# A nanobody against a DUF1844 protein

The nanobody covers a patch of helices and neighbouring loops on a DUF1844 domain-containing protein from Myxococcota.

Target sequence: MSDRDRPETPPTSDPPRKASESSSAPDAEPDAEPDAVDTDNLALGPLDFSTFILSLGSSAMVNLGRMPAPGSTAPSVDLPAAKQIIDILGILEEKTRGNLDDSEEKLIKSLLYDLRVQYVDAQQR

Starting nanobody: QVQLQESGGGLVQAGGSLRLSCAASGSTFGILSRGWYRQAPGKQRELVAVIFLGSTSYADSVKGRFTISRDNAKNTVYLQMDSLRPEDTAVYYCNAYVYDSGFTEYWGQGTQVTVSS

Computed backbone of the complex, before any changes:
Amino acid sequence: MSDRDRPETPPTSDPPRKASESSSAPDAEPDAEPDAVDTDNLALGPLDFSTFILSLGSSAMVNLGRMPAPGSTAPSVDLPAAKQIIDILGILEEKTRGNLDDSEEKLIKSLLYDLRVQYVDAQQR
Amino acid sequence: QVQLQESGGGLVQAGGSLRLSCAASGSTFGILSRGWYRQAPGKQRELVAVIFLGSTSYADSVKGRFTISRDNAKNTVYLQMDSLRPEDTAVYYCNAYVYDSGFTEYWGQGTQVTVSS
């Protein structure tokens, strides 16, 4: 926001002239750039199913107070947020059933079990 | 299954700099975070800096002076410590949270940093 220097006002860079009507249309190639946006420095390496669910599991552990949150060095507990992430992992496990290789299936099942145990333990504090 | 080895500690004058390294070996898949803790004599161990989900976080006492970074090809994290003060004197430990057969926390053996005034 500090860069509202300008006037992005004009589409001097992108005159939207005619595409205004089919704006919901495919000419919006908005995905033309995202493929290269943030390929550096992924926390767990290239994104695949295993690293995706591990990232979710890490976020759940943050909300269970077992790991520090990004931007903070103090642990904090947010049980509703942790439960939401665990529920998301449960939905992913169900929707991917039958479509995972053996290592992916073992990973999501063990991760869900371990997170649910951590959640119950955190409730009893 | 994960071994962590620190290096780079030593004696330094106040205002000086040191760079700590922590190499991870063994089964490094499933490492969720890498970090540095320190423990001064008679004090509790405290988190200094951490890399988690691609983000870095720092204790208030070191912000602007310390920088954590990583080299994924070497499975190594670094702590660049600048503008060192006598109160930074401590044993520095690297740490990793890993999901392998459960959530496990691994620690290095520690490296001494001593800052003389």
């Amino acid at each position: 926001m500090s860069d509202r220097d300008r006037p992005e006002t004009p589409p001097t860079s992108d005159p939207p002239r005619k595409a205004s009507e089919s704006s919901s249309a495919p000419d919006a190639e908005p995905d033309a750039e995202p493929d290269a946006v943030d390929t550096d420095n992924l926390a767990l390496g290239p994104l695949d199913f295993s690293t995706f669910i591990l990232s979710l599991g890490s976020s759940a552990m943050v909300n269970l107070g077992r790991m520090p949150a990004p931007g903070s060095t103090a642990p904090s507990v947010d049980l509703p947020a942790a439960k939401q992430i665990i529920d998301i992992l449960g939905i992913l496990e169900e929707k991917t059933r039958g479509n995972l290789d053996d290592s992916e299936e073992k990973l999501i099942k063990s991760l869900l079990y371990d997170l649910r145990v951590q959640y119950v333990d955190a409730q009893q504090r | 299954q994960v071994q962590l080895q620190e290096s780079g500690g030593g004696l330094v004058q106040a205002g000086g700099s040191l760079r700590l390294s922590c190499a991870a070996s063994g089964s490094t898949f499933g490492i969720l975070s890498r970090g540095w803790y320190r423990q001064a004599p008679g004090k509790q161990r405290e988190l200094v800096a951490v890399i988690f989900l691609g983000s870095t976080s720092y204790a208030d006492s070191v912000k602007g002076r310390f920088t954590i970074s990583r080299d994924n090809a070497k499975n190594t994290v670094y702590l660049q410590m600048d503008s060192l003060r006598p109160e930074d004197t401590a044993v520095y430990y690297c740490n990793a949270y890993v999901y392998d057969s459960g959530f496990t926390e691994y620690w290095g053996q520690g490296t001494q940093v001593t800052v003389s005034s």

All structures here are predicted, and each outcome is computed from them, never measured. Numbering runs sequentially along each chain, with no antibody scheme. Every change is made in the binder, on the running best.

## Trial 1

Problem: What does changing Ser57 to Thr in CDR2 do?

Solution: The variant scores about level and is set aside. Serine hydrogen-bonds to the backbone of target Gly71 and Ser72. In a shifted pose, threonine touches both but bonds only to Gly71, at no evident cost.

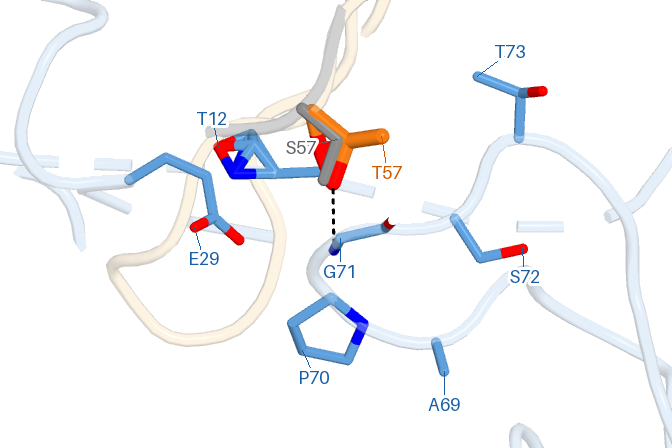
Ser57 to Thr near target Gly71 and Ser72, with the old side chain gray, the new orange and the target blue. The close-ups each come from a single predicted structure, whose polar contacts are dashed; a bond that most other predictions lack is treated as absent in the text.

## Trial 2

Problem: How does Phe103 to Trp in CDR3 fare?

Solution: It scores below the running best. Phenylalanine lies against target Met61, Leu111, Asp114 and Leu115. Tryptophan trades the last two for Gly57, Ser58 and Met67, suggesting that the larger ring fits the original site poorly.

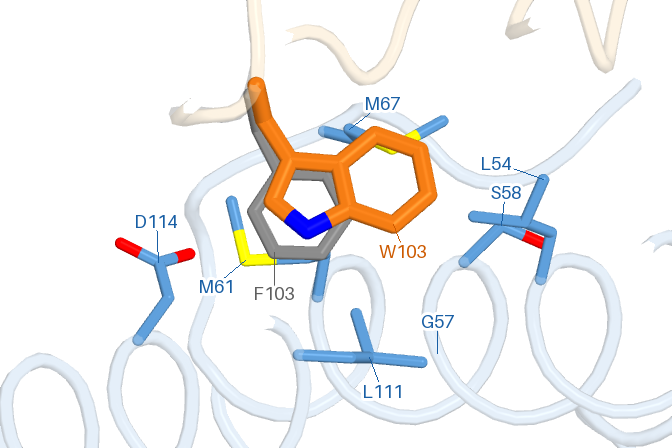
Phe103 to Trp with target Met61, Leu111 and Asp114.

## Trial 3

Problem: What follows from Ser55 to Tyr in CDR2?

Solution: The score hardly moves, so serine stays. It only grazes target Pro70, and tyrosine finds no lasting partner for its ring.

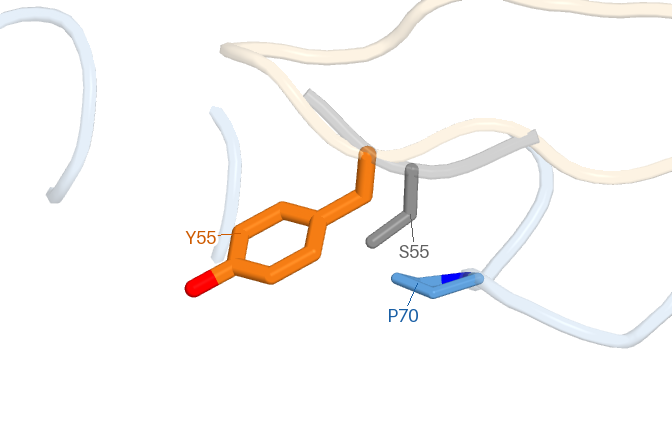
Ser55 to Tyr with target Pro70.

## Trial 4

Problem: What about Ser33 to Val in CDR1 with Phe52 to Tyr in CDR2?

Solution: The pair roughly ties and is not kept. Valine firms up a faint contact with target Met67, while tyrosine holds Val62 and Pro70 but loses Ser58 and Met67. Gain and loss may cancel.

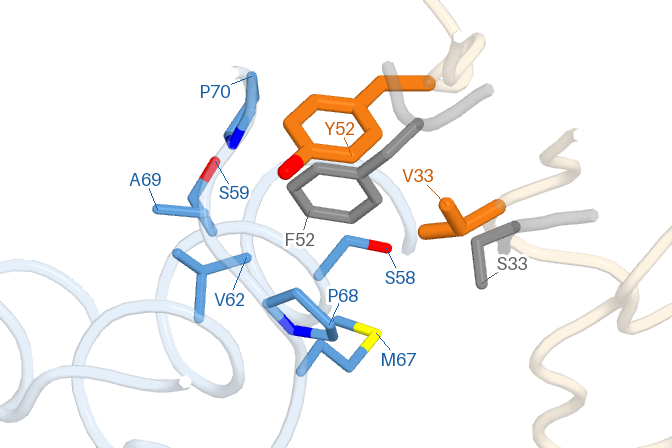
Ser33 to Val and Phe52 to Tyr with target Val62, Met67 and Pro70.

## Trial 5

Problem: How do Leu53 to Ile in CDR2 and Phe103 to Ser in CDR3 fare together?

Solution: They score far below the running best. Leucine rested on target Ser55 and phenylalanine on a largely hydrophobic patch; the variant has no reliable pose. Losing the ring is a plausible cause, though the changes are not separated.

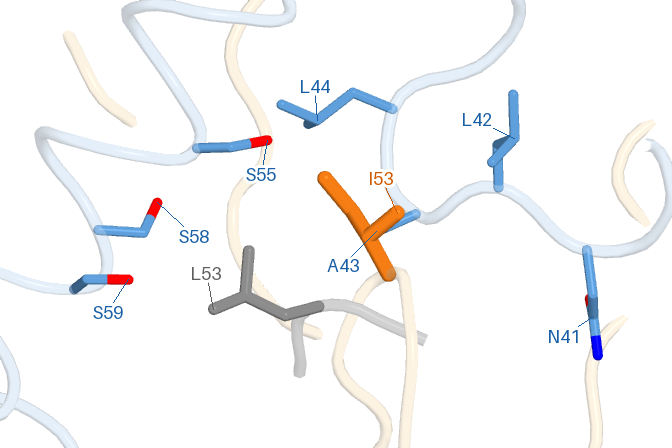
Leu53 to Ile, overlaid on the earlier pose, near target Ser55 and Ser58.

## Trial 6

Problem: What comes of Leu32 to Met in CDR1 with Glu105 to Asp in CDR3?

Solution: The pair scores above the starting design and becomes the running best. Flexible methionine keeps target Met67 and exchanges Leu54 for Gly57 and Ser58. Neither acid at 105 holds a contact.

As the pose shifts, binder Ser57 bonds to the backbone of target Ala69, and binder Tyr97 and Phe103 reach target Met61 and Gln118, respectively. Binder Phe52 loses target Ser58. Neither change can take sole credit.

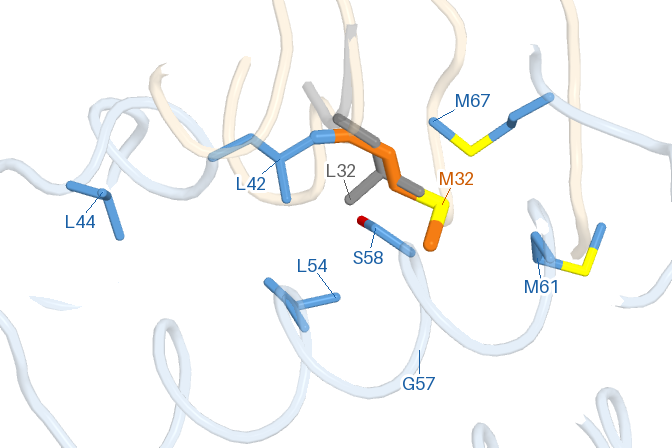
Leu32 to Met with target Leu54, Gly57, Ser58 and Met67.

## Trial 7

Problem: What happens with Phe29 to Val in CDR1 and Val50 to Trp in CDR2?

Solution: Together they are expected to hurt. Phe29 covered target Ser50, Leu54 and Leu107, whereas valine just brushes Leu54. Tryptophan extends from target Pro68 to Met67 and Ala69 and bonds to the Ser72 backbone. The pose is different, so these additions may come at the expense of the earlier fit.

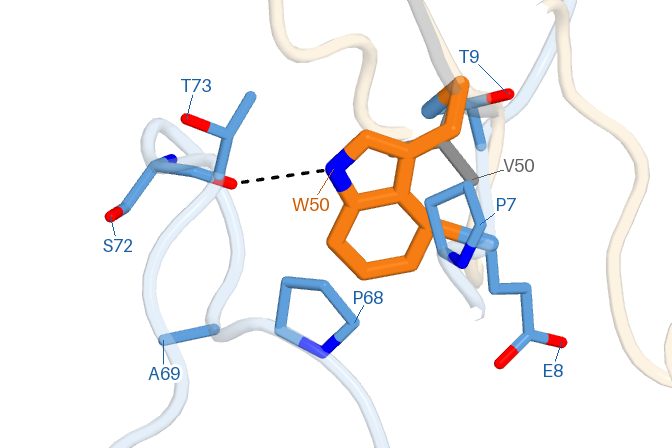
Val50 to Trp with target Pro68, Ala69 and Ser72.

## Trial 8

Problem: How does Met32 to Ser in CDR1 fare?

Solution: The score falls far below the running best. Methionine lay against target Gly57, Ser58 and Met67, and with serine the binder cannot be placed confidently. A short polar side chain probably leaves this space unfilled.

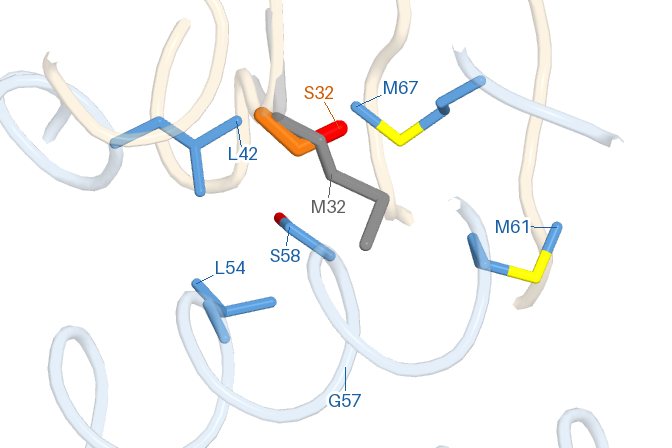
Met32 to Ser, overlaid on the earlier pose, near target Gly57, Ser58 and Met67.

## Trial 9

Problem: What do Gly30 to Arg and Ile31 to Thr do in CDR1?

Solution: This variant scores below the running best. Arginine lies on target Leu54, which glycine only grazed, and Leu107. Position 31 has no stable contact either way. The pose shifts: binder Ser55 gains target Pro70, but binder Phe29 loses target Leu54 and binder Phe103 loses target Gln118. Arginine may be crowding Phe29 off the leucine.

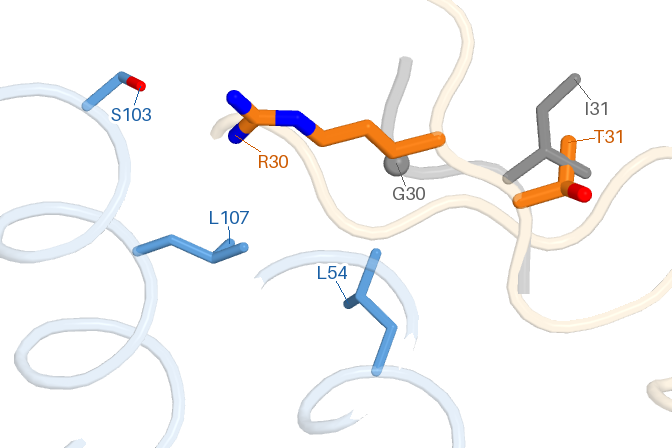
Gly30 to Arg and Ile31 to Thr with target Leu54 and Leu107.

## Trial 10

Problem: What is the effect of Tyr97 to Phe in CDR3?

Solution: The change is expected to help, and it enters the running best. Both rings touch target Met61 and Met67; in a shifted pose, phenylalanine adds Arg66. Dropping the hydroxyl probably suits these nonpolar methionines.

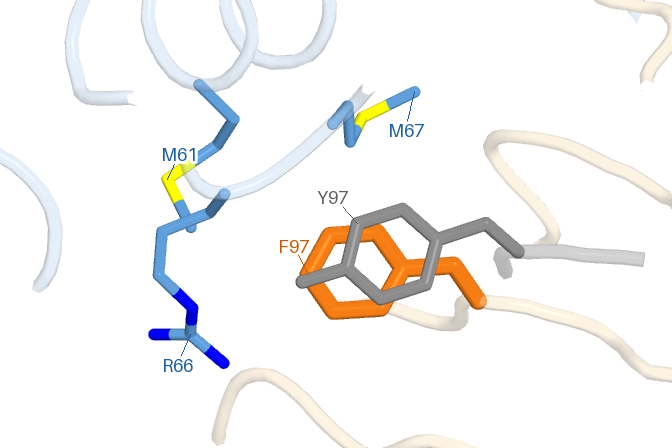
Tyr97 to Phe with target Met61, Arg66 and Met67.

## Trial 11

Problem: What if Met32 to Leu restores the original CDR1 residue?

Solution: The two score about the same, and methionine stays. The pose shifts, with leucine keeping target Met67 and swapping Gly57 and Ser58 for Leu54. Either sizeable hydrophobic residue seems to serve, which cautions against crediting methionine alone in Trial 6.

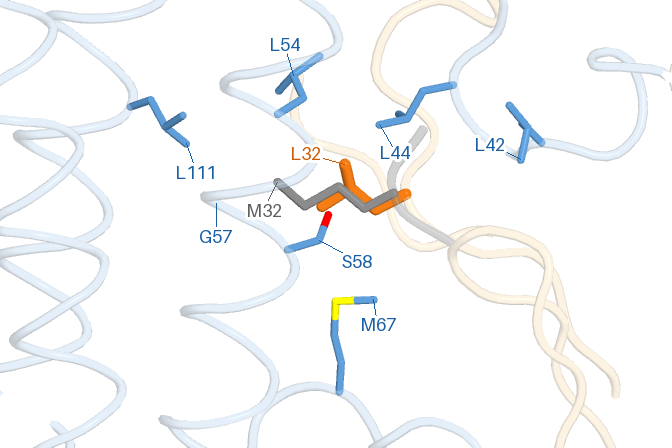
Met32 to Leu with target Leu54, Gly57, Ser58 and Met67.

## Trial 12

Problem: How do Ala59 to Tyr in CDR2 and Tyr99 to Asn in CDR3 fare?

Solution: They score far below the running best, and no dependable pose emerges. Alanine only skimmed target Thr73. Tyr99 packed against target Leu54, Leu107 and Leu111, bonding to Ser110, Asp114 and the backbone of Ser110 and Leu111. Asparagine is probably too short to do this, though Tyr59 may also contribute.

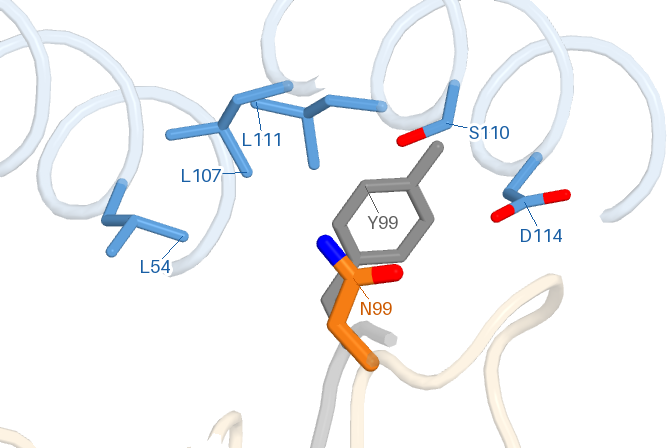
Tyr99 to Asn with target Leu107, Ser110, Leu111 and Asp114.

## Trial 13

Problem: What does Gly54 to His in CDR2 bring?

Solution: It scores about level, so glycine remains. Glycine's backbone bonds to target Asn41, while histidine merely grazes Asp38 and Leu42. In the shifted pose, binder Asn72 bonds to the backbone of target Leu42, perhaps compensating.

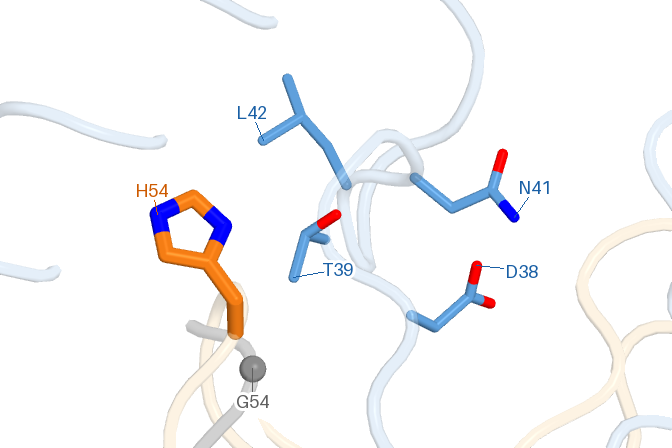
Gly54 to His with target Asp38, Asn41 and Leu42.

## Trial 14

Problem: And Gly54 to Val at the same CDR2 position?

Solution: Valine scores far below the running best. The bond to target Asn41 gives way to packing on Leu44, in a different pose. Since histidine is tolerated, the trouble may be valine's branching next to the backbone, which restricts the loop's shape.

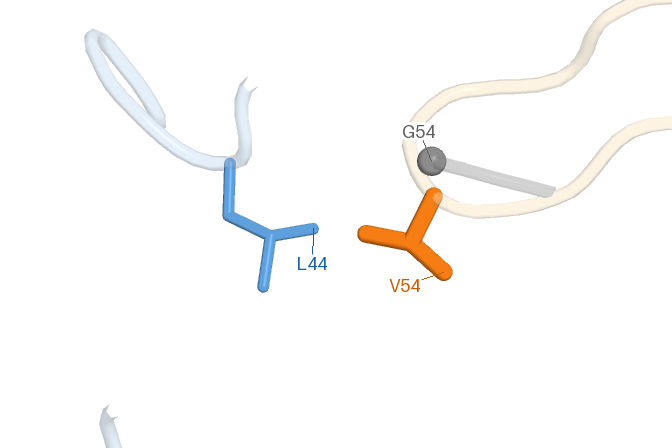
Gly54 to Val with target Leu44.

## Trial 15

Problem: What follows from Tyr99 to Pro in CDR3?

Solution: This is expected to hurt badly, and no trustworthy pose is found. Proline cannot reproduce tyrosine's reach across the target leucines or its side-chain hydrogen bonding, and may also distort the loop. As a single change, it supports the importance of Tyr99.

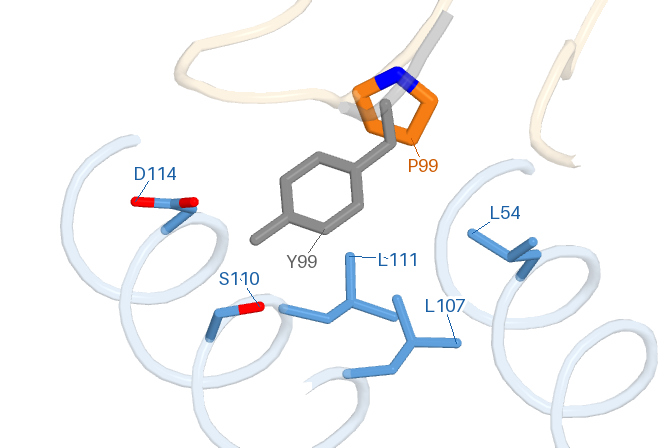
Tyr99 to Pro, overlaid on the earlier pose, near target Ser110, Leu111 and Asp114.

## Trial 16

Problem: How does Phe103 to Val in CDR3 fare?

Solution: It lands far below the running best. Valine retains target Met61 but loses Leu111, Asp114, Leu115 and Gln118. As the pose shifts, binder Phe29 leaves target Leu54 and Leu107, and binder Ser57 trades its bond to target Ala69 for packing on Pro70. With tryptophan also scoring lower, this site appears to suit phenylalanine's size and shape.

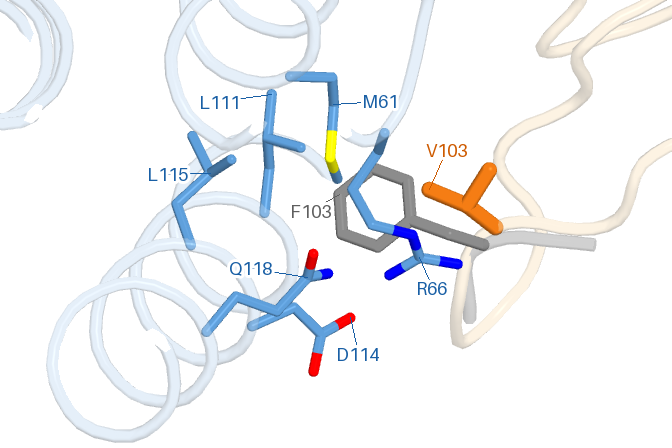
Phe103 to Val with target Met61, Leu111, Leu115 and Gln118.

## Trial 17

Problem: What does Phe52 to Val in CDR2 do?

Solution: It scores above the running best and takes its place. Phenylalanine touched target Val62, Met67 and Pro70; valine meets Ser20 instead. The pose shifts, binder Leu53 gains target Ser59, and binder Ser57 loses its bond to target Ala69. The smaller residue may leave room for the target's N-terminal stretch, but the contacts do not clearly explain the gain.

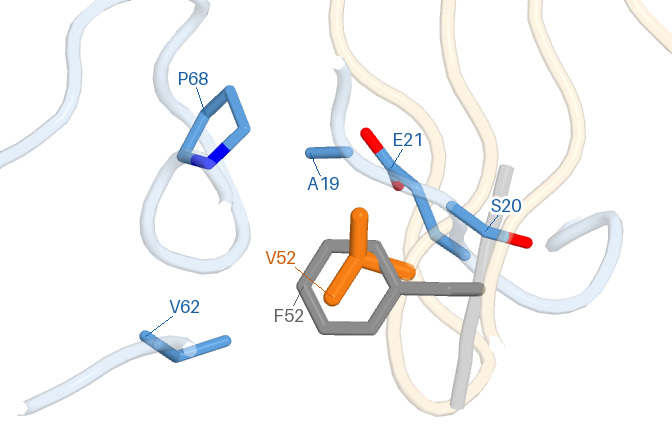
Phe52 to Val with target Ser20, Glu21 and Val62.

## Trial 18

Problem: What about Phe29 to Glu with Ser33 to Asp, both in CDR1?

Solution: The pair is expected to hurt and is dropped. Glutamate only brushes target Leu54, giving up Ser50 and Leu107. Aspartate presses on target Met67, which serine grazed along with Ser20, and binder Val50 gains target Pro68 as the pose shifts. Both charges face hydrophobic residues, so either could be responsible.

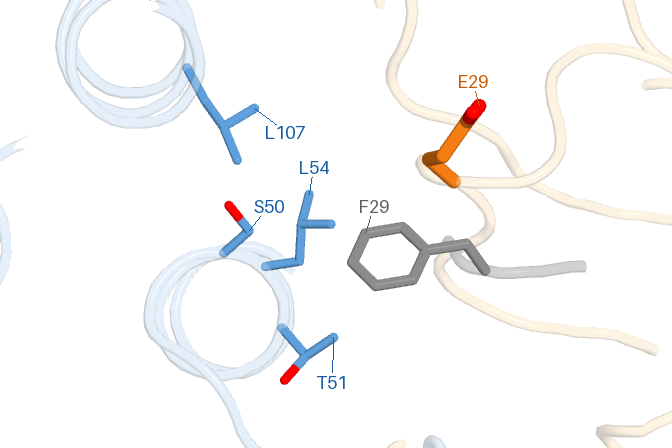
Phe29 to Glu with target Ser50, Leu54 and Leu107.

## What this target wants

The overall best comes from Trial 17 and carries Leu32 to Met, Phe52 to Val, Tyr97 to Phe and Glu105 to Asp. It scores far above the start, with a confidently predicted interface.

Final nanobody: QVQLQESGGGLVQAGGSLRLSCAASGSTFGIMSRGWYRQAPGKQRELVAVIVLGSTSYADSVKGRFTISRDNAKNTVYLQMDSLRPEDTAVYYCNAFVYDSGFTDYWGQGTQVTVSS

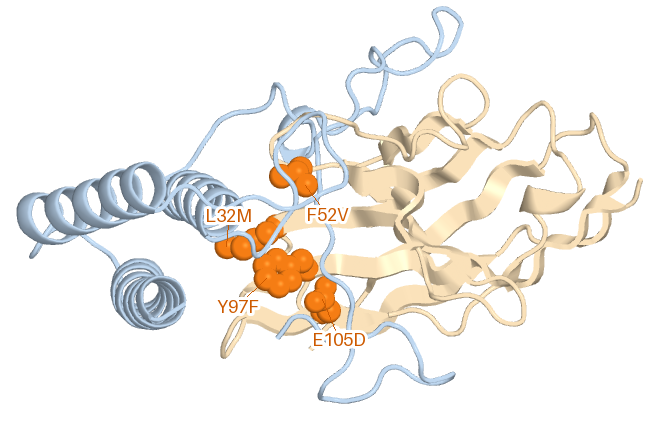
The final complex, with the target pale blue, the binder pale orange and side chains that differ from the start as orange spheres.

The predictions favor aromatic CDR3 residues against the target's helices. Binder Tyr99 combines packing on leucines with hydrogen bonds to target Ser110 and Asp114. Binder Phe103 spans target Met61, Leu111 and Leu115, and Phe97 is preferred to tyrosine beside target Met61 and Met67.

In CDR1, they favor methionine or leucine at 32 and probably phenylalanine at 29, although that residue was only replaced alongside other changes. In CDR2, they favor a compact valine at 52, glycine or histidine at 54, and serine or threonine at 57 to bond with the backbone around target Gly71.

They argue against shrinking the side chains at binder positions 32, 99 and 103, enlarging 103 to tryptophan, placing valine at 54 and, more tentatively, adding charge where CDR1 meets hydrophobic surface.